# Interface variants of an antibody Fv against an immunity protein 35 domain

The starting design was an antibody Fv directed at an immunity protein 35 domain-containing protein from Flavobacteriales. All structures and effects on binding described here were computed, and none was tested experimentally.

Target sequence: MMITKEEAYHKIKSYLDKNINYSSIDSVDKIALTLKDEMAYPIAYGKYKGEKINYYAISYGEIWGMEERSMGILIHAKSGEILYIITPHGYLDIDEEE

Starting design: VH: QVQLQESGAGLVKPSETLSLTCGVAGGSVSNQFHSWIRQPPGKGLEWIGEINTFIKPVYNPSLKSRVTISVDTSKSQFSLKLSSVTAADTAVYYCARLELLSGTQAQIAYWGQGTLVTVSS VL: DIQMTQSPSILSASVGDRVTITCRASQSIGNKLAWYQQKPGKAPTLVIYDATNLLSGVPSRFSGTESGTEFTLTISSLQPDDFATYYCQQSGNTPITFGQGTKLEIK

Modelled complex:
């Protein structure tokens, strides 16, 4: 059973509020769901690299110097585990307190 | 085996919009970094910008006011539009795919064959 | 913007020679430098990434070095297939920028 877009949004926002100095976050209606059965190729980075999974993604802004940069963040659609961050140049690992 | 193929009109009139599409085979366009680079005949390489499905594109500031890069995941394609072209925009246009070869930053690893676009009256 | 300055612009050498191409960044980019080979009429191909790492399938005669903001590409024993133009490229900051290129001519 997948988590809802609302649940994914709240989990992501909670993570960002605690760990990231973000300047903006897209609204919940802009969250993108990717289904594993629609993936031609598996996840590209992180813990699930090489696997096909259902996941949500949302964009947020981060100020670098005087510019806002667009960032992406992915969350597992079943477990609610935040996967990794997409930057303009690559990927960042999740810095979560266990 | 990721393969990239540019397509679009090779001749564009001044002041019109240059429009190119890159088909991606052997790999997903979703959640991957792709880029457009151009090379005027006999000259060096100029990065136009790059895109990932889930973040806004990043553009070369010199072109930002005229350029749009977009992704169509259903067609496994990404595209370039460059508006208000002049003769200075005549170049070979390459689409490219970035790969994470080490660390956390992606590197341009696969290039399309390139397509010459000529801007002429 | 980070400027990448390559030298020399043209390098003439014989098969079997050791050749070195230099690239200097206008500011620190860490190890975020790549080298590309481009043959006439073809797209560039990646040779070296992260300043020193050889892409799988590239001959071992190619190597890269990093010292501060100065980077080199060395071919230890030049082969006929190595005739090409070589570009460095930084990815430490946007916009992504390339050096102006070095044309390697075989005598």
């Amino acid at each position: 059973m997948m988590i809802t877009k609302e649940e994914a949004y709240h989990k992501i926002k909670s993570y960002l509020d605690k760990n990231i100095n973000y300047s903006s976050i897209d609204s919940v209606d802009k969250i993108a769901l990717t289904l594993k059965d629609e993936m031609a190729y598996p996840i590209a980075y992180g813990k699930y690299k090489g696997e096909k999974i259902n996941y949500y993604a949302i964009s947020y802004g981060e100020i670098w110097g005087m510019e806002e940069r667009s960032m992406g963040i992915l969350i597992h659609a079943k477990s609610g585990e935040i996967l990794y961050i997409i930057t303009p140049h690559g990927y960042l690992d999740i810095d979560e307190e266990e | 085996q990721v393969q990239l193929q540019e397509s679009g009109a090779g001749l564009v009139k001044p002041s019109e919009t240059l429009s190119l599409t890159c088909g991606v085979a052997g790999g997903s366009v979703s959640n991957q970094f792709h880029s457009w680079i151009r090379q005027p005949p006999g000259k060096g390489l100029e990065w136009i910008g790059e895109i990932n499905t889930f973040i806004k594109p990043v553009y070369n500031p010199s072109l930002k006011s005229r350029v749009t890069i977009s992704v169509d995941t259903s067609k496994s394609q990404f595209s370039l539009k460059l508006s208000s072209v002049t003769a200075a925009d005549t170049a070979v246009y390459y689409c490219a795919r970035l790969e994470l070869l080490s660390g956390t930053q992606a590197q341009i690893a696969y290039w399309g064959q390139g397509t010459l676009v000529t801007v002429s009256s | 913007d980070i400027q990448m300055t390559q030298s020399p612009s043209i390098l003439s050498a014989s098969v079997g020679d050791r050749v070195t191409i230099t690239c200097r960044a206008s500011q620190s980019i860490g190890n975020k430098l790549a080298w590309y080979q481009q043959k006439p009429g073809k797209a560039p191909t990646l040779v070296i990434y992260d300043a020193t790492n050889l892409l799988s399938g590239v001959p071992s005669r190619f190597s890269g070095t990093e010292s501060g903001t100065e980077f080199t590409l060395t071919i230890s024993s030049l082969q006929p297939d190595d005739f090409a133009t070589y570009y460095c490229q930084q990815s430490g900051n946007t916009p992504i920028t390339f050096g102006q290129g070095t044309k390697l001519e075989i005598k």

Antibody residues are marked HC (heavy chain) or LC (light chain) and numbered sequentially along each chain. Unmarked residues belong to the target.

The heavy chain supplied most of the starting interface. In CDR-H1, HC Phe33 lay across the target segment from Ile86 to Tyr91. CDR-H2 covered a strand surface including Ala57, Ser70, Met71 and Ile86, while CDR-H3 paired its backbone with those of His89 and Tyr91. In CDR-L3, LC Thr94 reached Arg69 and His89. Each candidate carried one mutation of the best design so far and was compared with that design.

## The Tyr41 loop and the strand surface

The first candidate carried HC p.Gly26Trp, at a CDR-H1 glycine that only grazed Tyr41. In silico, it performed on a par with the starting design and was not kept. The tryptophan hydrogen-bonded to Tyr41 through its backbone, so the large ring appeared to add little.

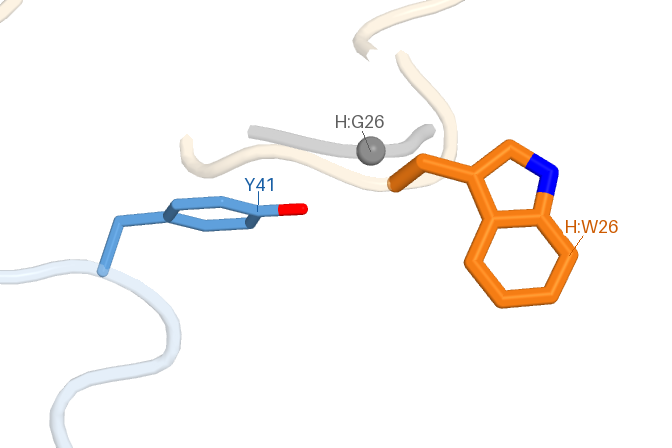
HC p.Gly26Trp beside Tyr41, with the old side chain in gray, the new one in orange and target residues in blue. Each close-up shows one of several predicted models, with close polar atoms joined by dashes; the text goes by what most predictions agree on, which may be fewer bonds.

HC p.Phe54Val replaced a CDR-H2 ring that rested on Tyr55, Ala57 and Ile86. This candidate outperformed the starting design in silico and was carried forward. Valine kept the Ala57 and Ile86 contacts but left Tyr55, and HC Asn31 switched its hydrogen bond from Tyr84 to Tyr55. A compact hydrophobic group probably fitted the strands more easily and freed Tyr55 for this polar contact.

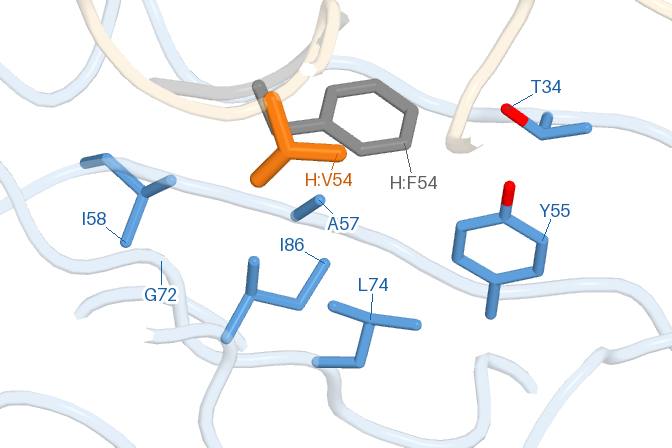
HC p.Phe54Val among target residues including Tyr55, Ala57, Gly72 and Ile86.

## Around His89

In CDR-H3, HC p.Gln105His altered a glutamine in marginal contact with His89 and Gly90. It underperformed the best design so far in silico. The histidine packed against His89 and hydrogen-bonded to its backbone, so the contacts did not explain the decline.

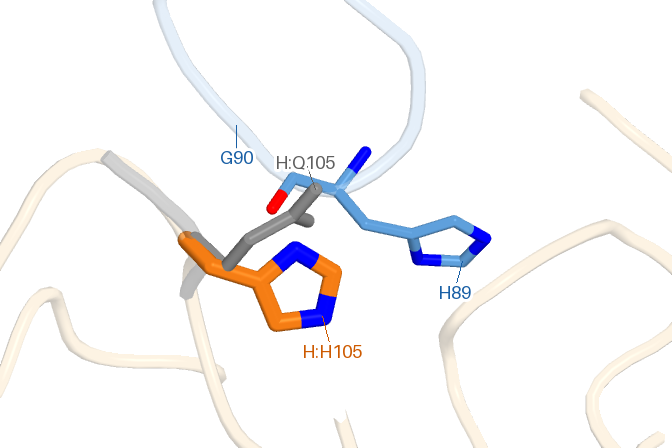
HC p.Gln105His next to His89 and Gly90.

LC p.Pro95Ser exchanged a CDR-L3 proline that had no consistent contact with the target. The candidate outperformed the best design so far by a wide margin in silico, and the serine was retained alongside HC Val54. Serine itself only brushed His89, but HC Glu50 gained a hydrogen bond to the His89 backbone, and the backbone of LC Asn93 also bonded to His89. LC Thr94 traded its hydrogen bond to Arg69 for packing. Removing the proline ring may have let the loop relax and its neighbors close around the histidine.

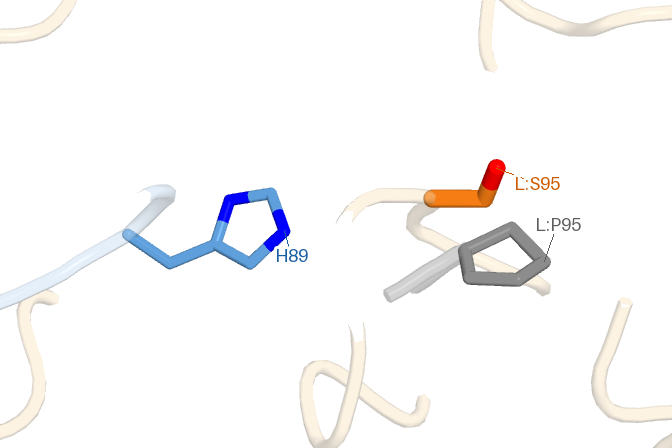
LC p.Pro95Ser shown with His89.

In this new background, HC Gln105 lay against His89 and hydrogen-bonded to its backbone, and HC p.Gln105Lys put a charged side chain there. The result underperformed markedly in silico. Lysine made only glancing contacts from Thr87 to Gly90. Together with the histidine result, this suggested that a neutral, flexible amide suited the site better than a ring or a long cation.

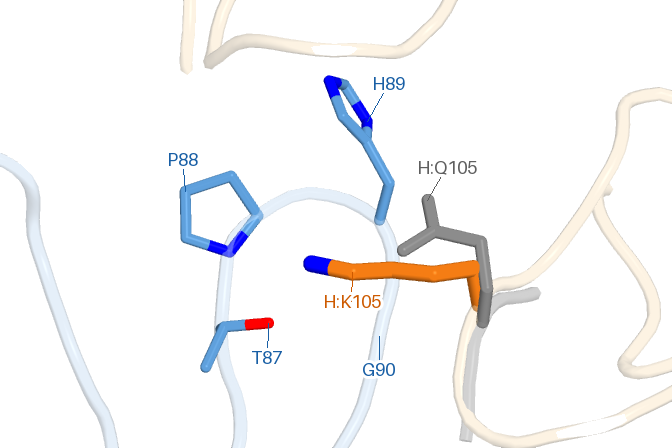
HC p.Gln105Lys alongside Thr87, Pro88, His89 and Gly90.

HC p.Phe33Thr removed the CDR-H1 ring that covered Ile86, Thr87, His89, Gly90 and Tyr91. In silico, this mutation underperformed by a large margin. Threonine scarcely reached Pro88, although HC Gln32 gained packing on Ala44 and a hydrogen bond to Tyr91. These additions apparently could not replace a broad aromatic face lying along the segment.

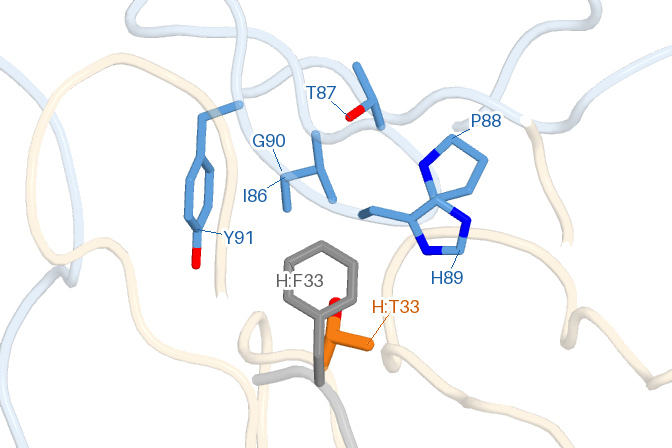
HC p.Phe33Thr against the target segment from Ile86 to Tyr91.

## The strands bearing Ser70, Ile86 and Tyr91

HC p.Lys56Ser shortened a CDR-H2 lysine that formed a salt bridge with Asp26, leaned on Ser70 and bonded to that serine through its own backbone. The candidate underperformed in silico. Only the backbone hydrogen bond survived, which implied that the charge or reach of lysine had contributed.

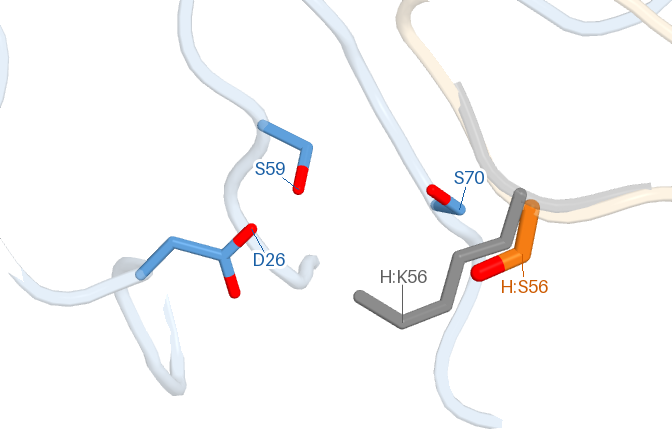
HC p.Lys56Ser with Asp26, Ser59 and Ser70.

HC p.Thr104Asn changed a CDR-H3 residue whose backbone paired with that of Tyr91. It roughly matched the best design so far in silico and was not adopted. Asparagine preserved the pairing, added a hydrogen bond to the Tyr91 backbone and contacted Tyr45, while HC Lys56 gained a bond to Ser59. The main-chain pairing, available to either residue, was probably what mattered here.

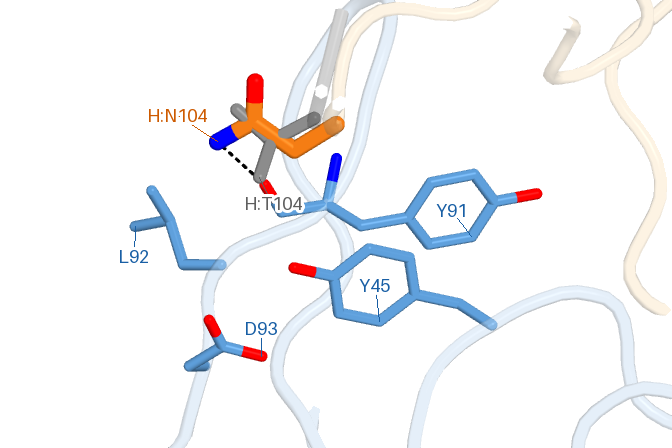
HC p.Thr104Asn near Tyr45, Tyr91, Leu92 and Asp93.

In CDR-H2, HC p.Asn52Val placed a branched hydrophobic group where asparagine had lightly touched Ile86. This candidate strongly underperformed in silico. Valine did pack against Ile86, and LC Thr94 gained contact with Trp64, but LC Ser91 lost its packing on His89. The local gain may have come at the cost of disturbing the arrangement around His89.

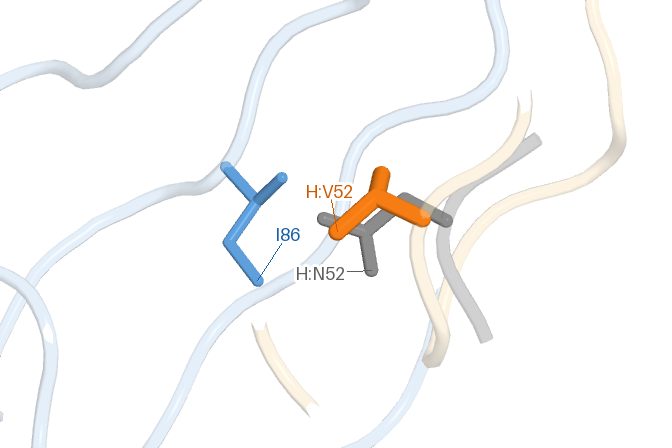
HC p.Asn52Val beside Ile86.

HC p.Ile55Glu introduced an acid at a CDR-H2 position seated on Ser70, Met71 and Ile86. It underperformed severely in silico. The complex could not be modeled with confidence, so no new contacts could be assigned. A plausible cause was the cost of burying a carboxylate against methionine and isoleucine.

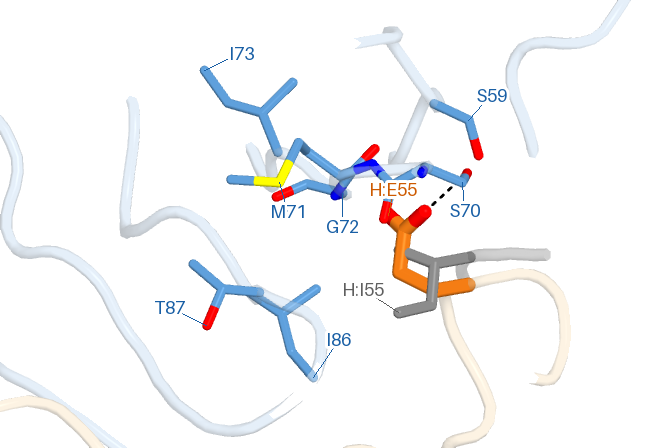
HC p.Ile55Glu with target residues including Ser70, Met71 and Ile86.

## The interface rim and the CDR-H2 patch

HC p.Ser28Met lengthened a CDR-H1 serine that sat against Tyr41. In silico, the candidate underperformed the best design so far. Methionine found no stable partner on the target, perhaps because it was too long for the space that serine had occupied.

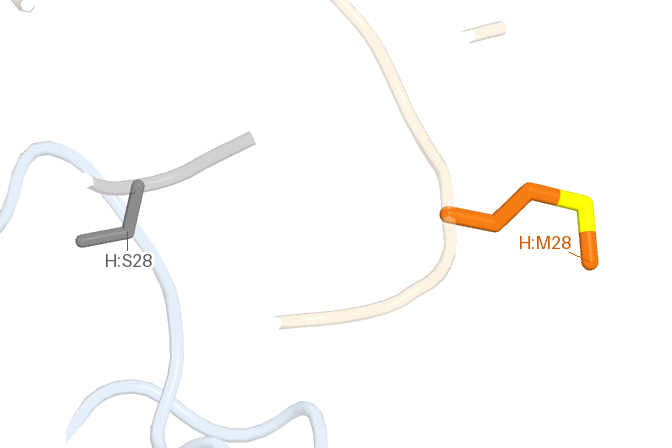
HC p.Ser28Met, with the old binder laid onto the new pose and no target residue close enough to be drawn.

HC p.Lys56Asp reversed the charge of the lysine that engaged Asp26 and Ser70. This mutation also underperformed in silico. Aspartate kept both the packing and the backbone hydrogen bond at Ser70 but lost the salt bridge. Because serine had lost it too, the positive charge was the likeliest advantage of lysine.

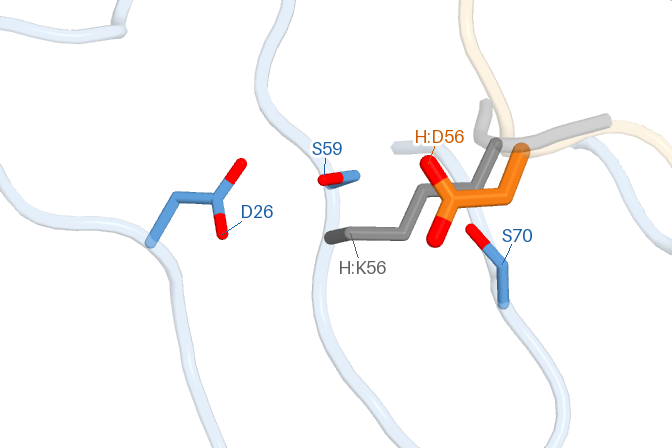
HC p.Lys56Asp shown with Asp26, Ser59 and Ser70.

HC p.Ile55Val trimmed one carbon from the isoleucine resting on Ser70, Met71 and Ile86. Conservative as it was, the change underperformed by a wide margin in silico. No reliable binding geometry emerged. Hydrophobic character alone seemed insufficient, and the full length of isoleucine may have been needed to fill the site.

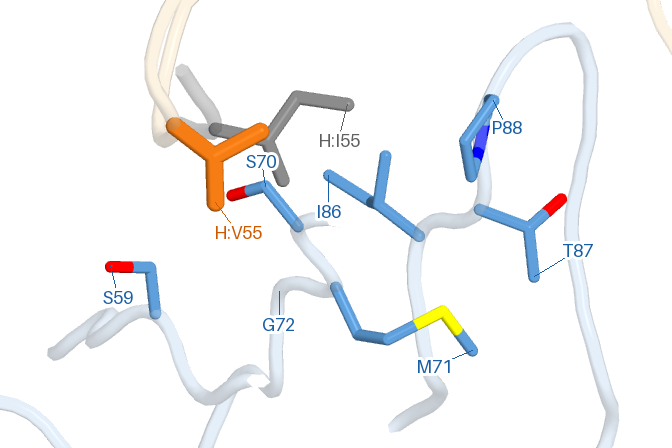
HC p.Ile55Val laid onto the earlier design's pose, near Ser70, Met71 and Ile86.

In CDR-L3, LC p.Ile96Ser substituted a small polar residue for an isoleucine packed against His89. The candidate was about level with the best design so far in silico, and isoleucine stayed. Serine only skimmed His89, and LC Thr94 lost its packing on Arg69, suggesting that neither contact carried much weight.

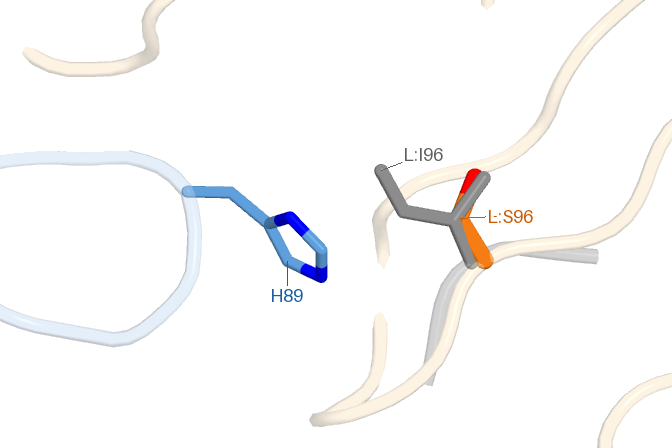
LC p.Ile96Ser next to His89.

HC p.Ile55Phe put an aromatic ring in place of the isoleucine that contacted Ser70, Met71 and Ile86. In silico, it underperformed heavily. The placement of the antibody was again too uncertain to yield contacts. With charged, smaller and larger replacements all disfavored, the site appeared to select for the particular shape of isoleucine.

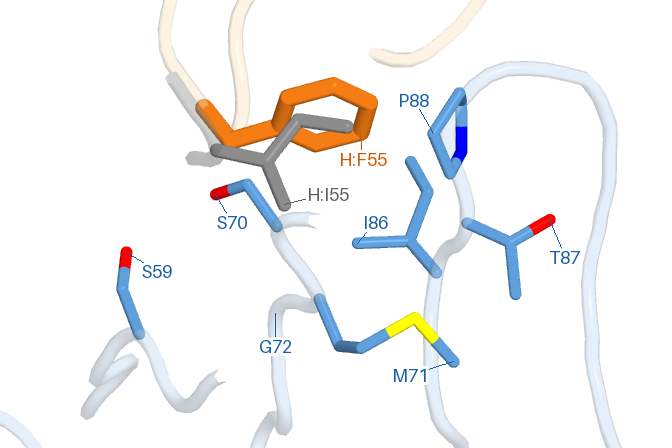
HC p.Ile55Phe among target residues including Ser70, Met71, Ile86 and Pro88.

## The surface around Tyr55 and Ala57

HC p.Ser30Val changed a CDR-H1 serine that had no persistent target contact. The candidate outperformed the best design so far in silico and took its place. Valine made light contact with Thr34 and Tyr55. It may have added some nonpolar coverage or steadied the loop, although such faint contacts did not fully explain the gain.

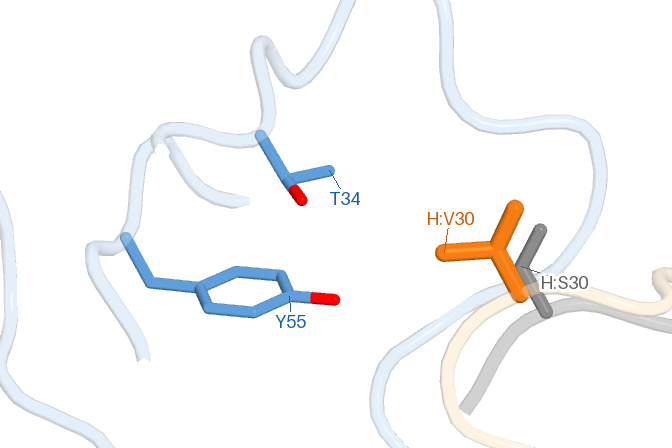
HC p.Ser30Val near Thr34 and Tyr55.

HC p.Val54Gly deleted the side chain that now lay on Ala57, Gly72 and Ile86. This candidate greatly underperformed in silico. Glycine merely approached Ser59, Gly72 and Ile86. HC Asn31 and HC Thr104 gained hydrogen bonds with Tyr91, while HC Thr104 lost its packing on Tyr45. The site seemed to prefer an intermediate volume, with phenylalanine too bulky and glycine leaving a gap.

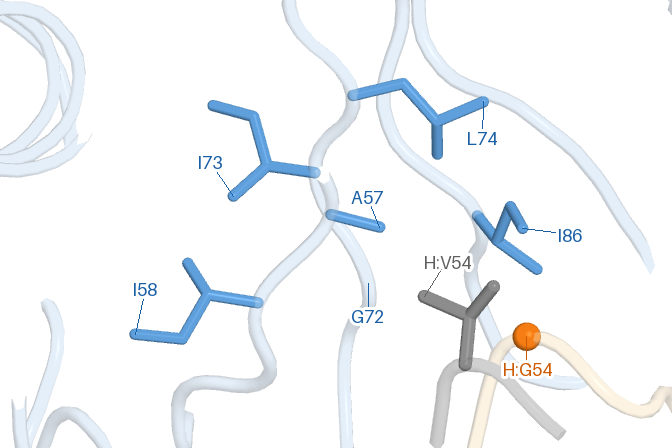
HC p.Val54Gly over target residues including Ala57, Gly72 and Ile86.

## The resulting interface

The best design overall combined HC p.Phe54Val, LC p.Pro95Ser and HC p.Ser30Val. It far outperformed the starting design in silico, and its interface was predicted with confidence.

Final design: VH: QVQLQESGAGLVKPSETLSLTCGVAGGSVVNQFHSWIRQPPGKGLEWIGEINTVIKPVYNPSLKSRVTISVDTSKSQFSLKLSSVTAADTAVYYCARLELLSGTQAQIAYWGQGTLVTVSS VL: DIQMTQSPSILSASVGDRVTITCRASQSIGNKLAWYQQKPGKAPTLVIYDATNLLSGVPSRFSGTESGTEFTLTISSLQPDDFATYYCQQSGNTSITFGQGTKLEIK

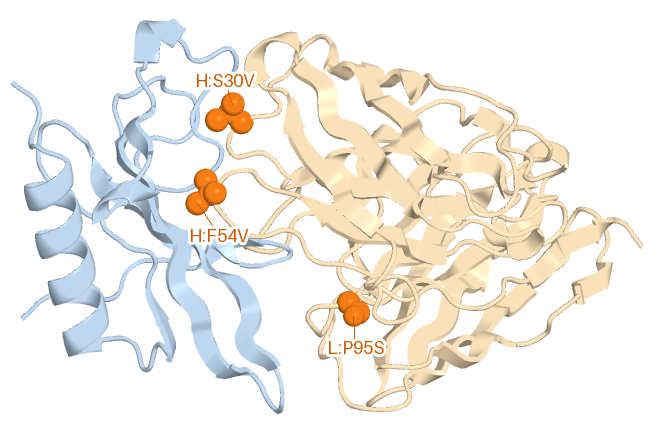
The whole final complex, with the target in pale blue, the binder in pale orange and side chains that differ from the start as orange spheres.

The predictions favored closely fitted hydrophobic groups around Ile86: an aromatic ring at HC position 33, a compact valine at HC position 54 and isoleucine at HC position 55. Around His89, they favored glutamine at HC position 105 and serine over proline at LC position 95, with HC Glu50 and the CDR-L3 backbone supplying hydrogen bonds. Backbone pairing of HC Thr104 with Tyr91 and of HC Ala106 with His89 was present in both the starting and final designs. Elsewhere, the preferred residues were a small HC Ser28, a nonpolar HC Val30, a polar HC Asn52 and a positively charged HC Lys56, although its salt bridge to Asp26 was not seen in the final model.

The predictions argued most strongly against replacing HC Ile55, removing the packing at HC positions 33 and 54, or placing valine at HC position 52 or lysine at HC position 105. Added contacts alone did not reliably improve predicted binding, which appeared to depend more on side-chain fit against the strands and on how the antibody loops enclosed His89.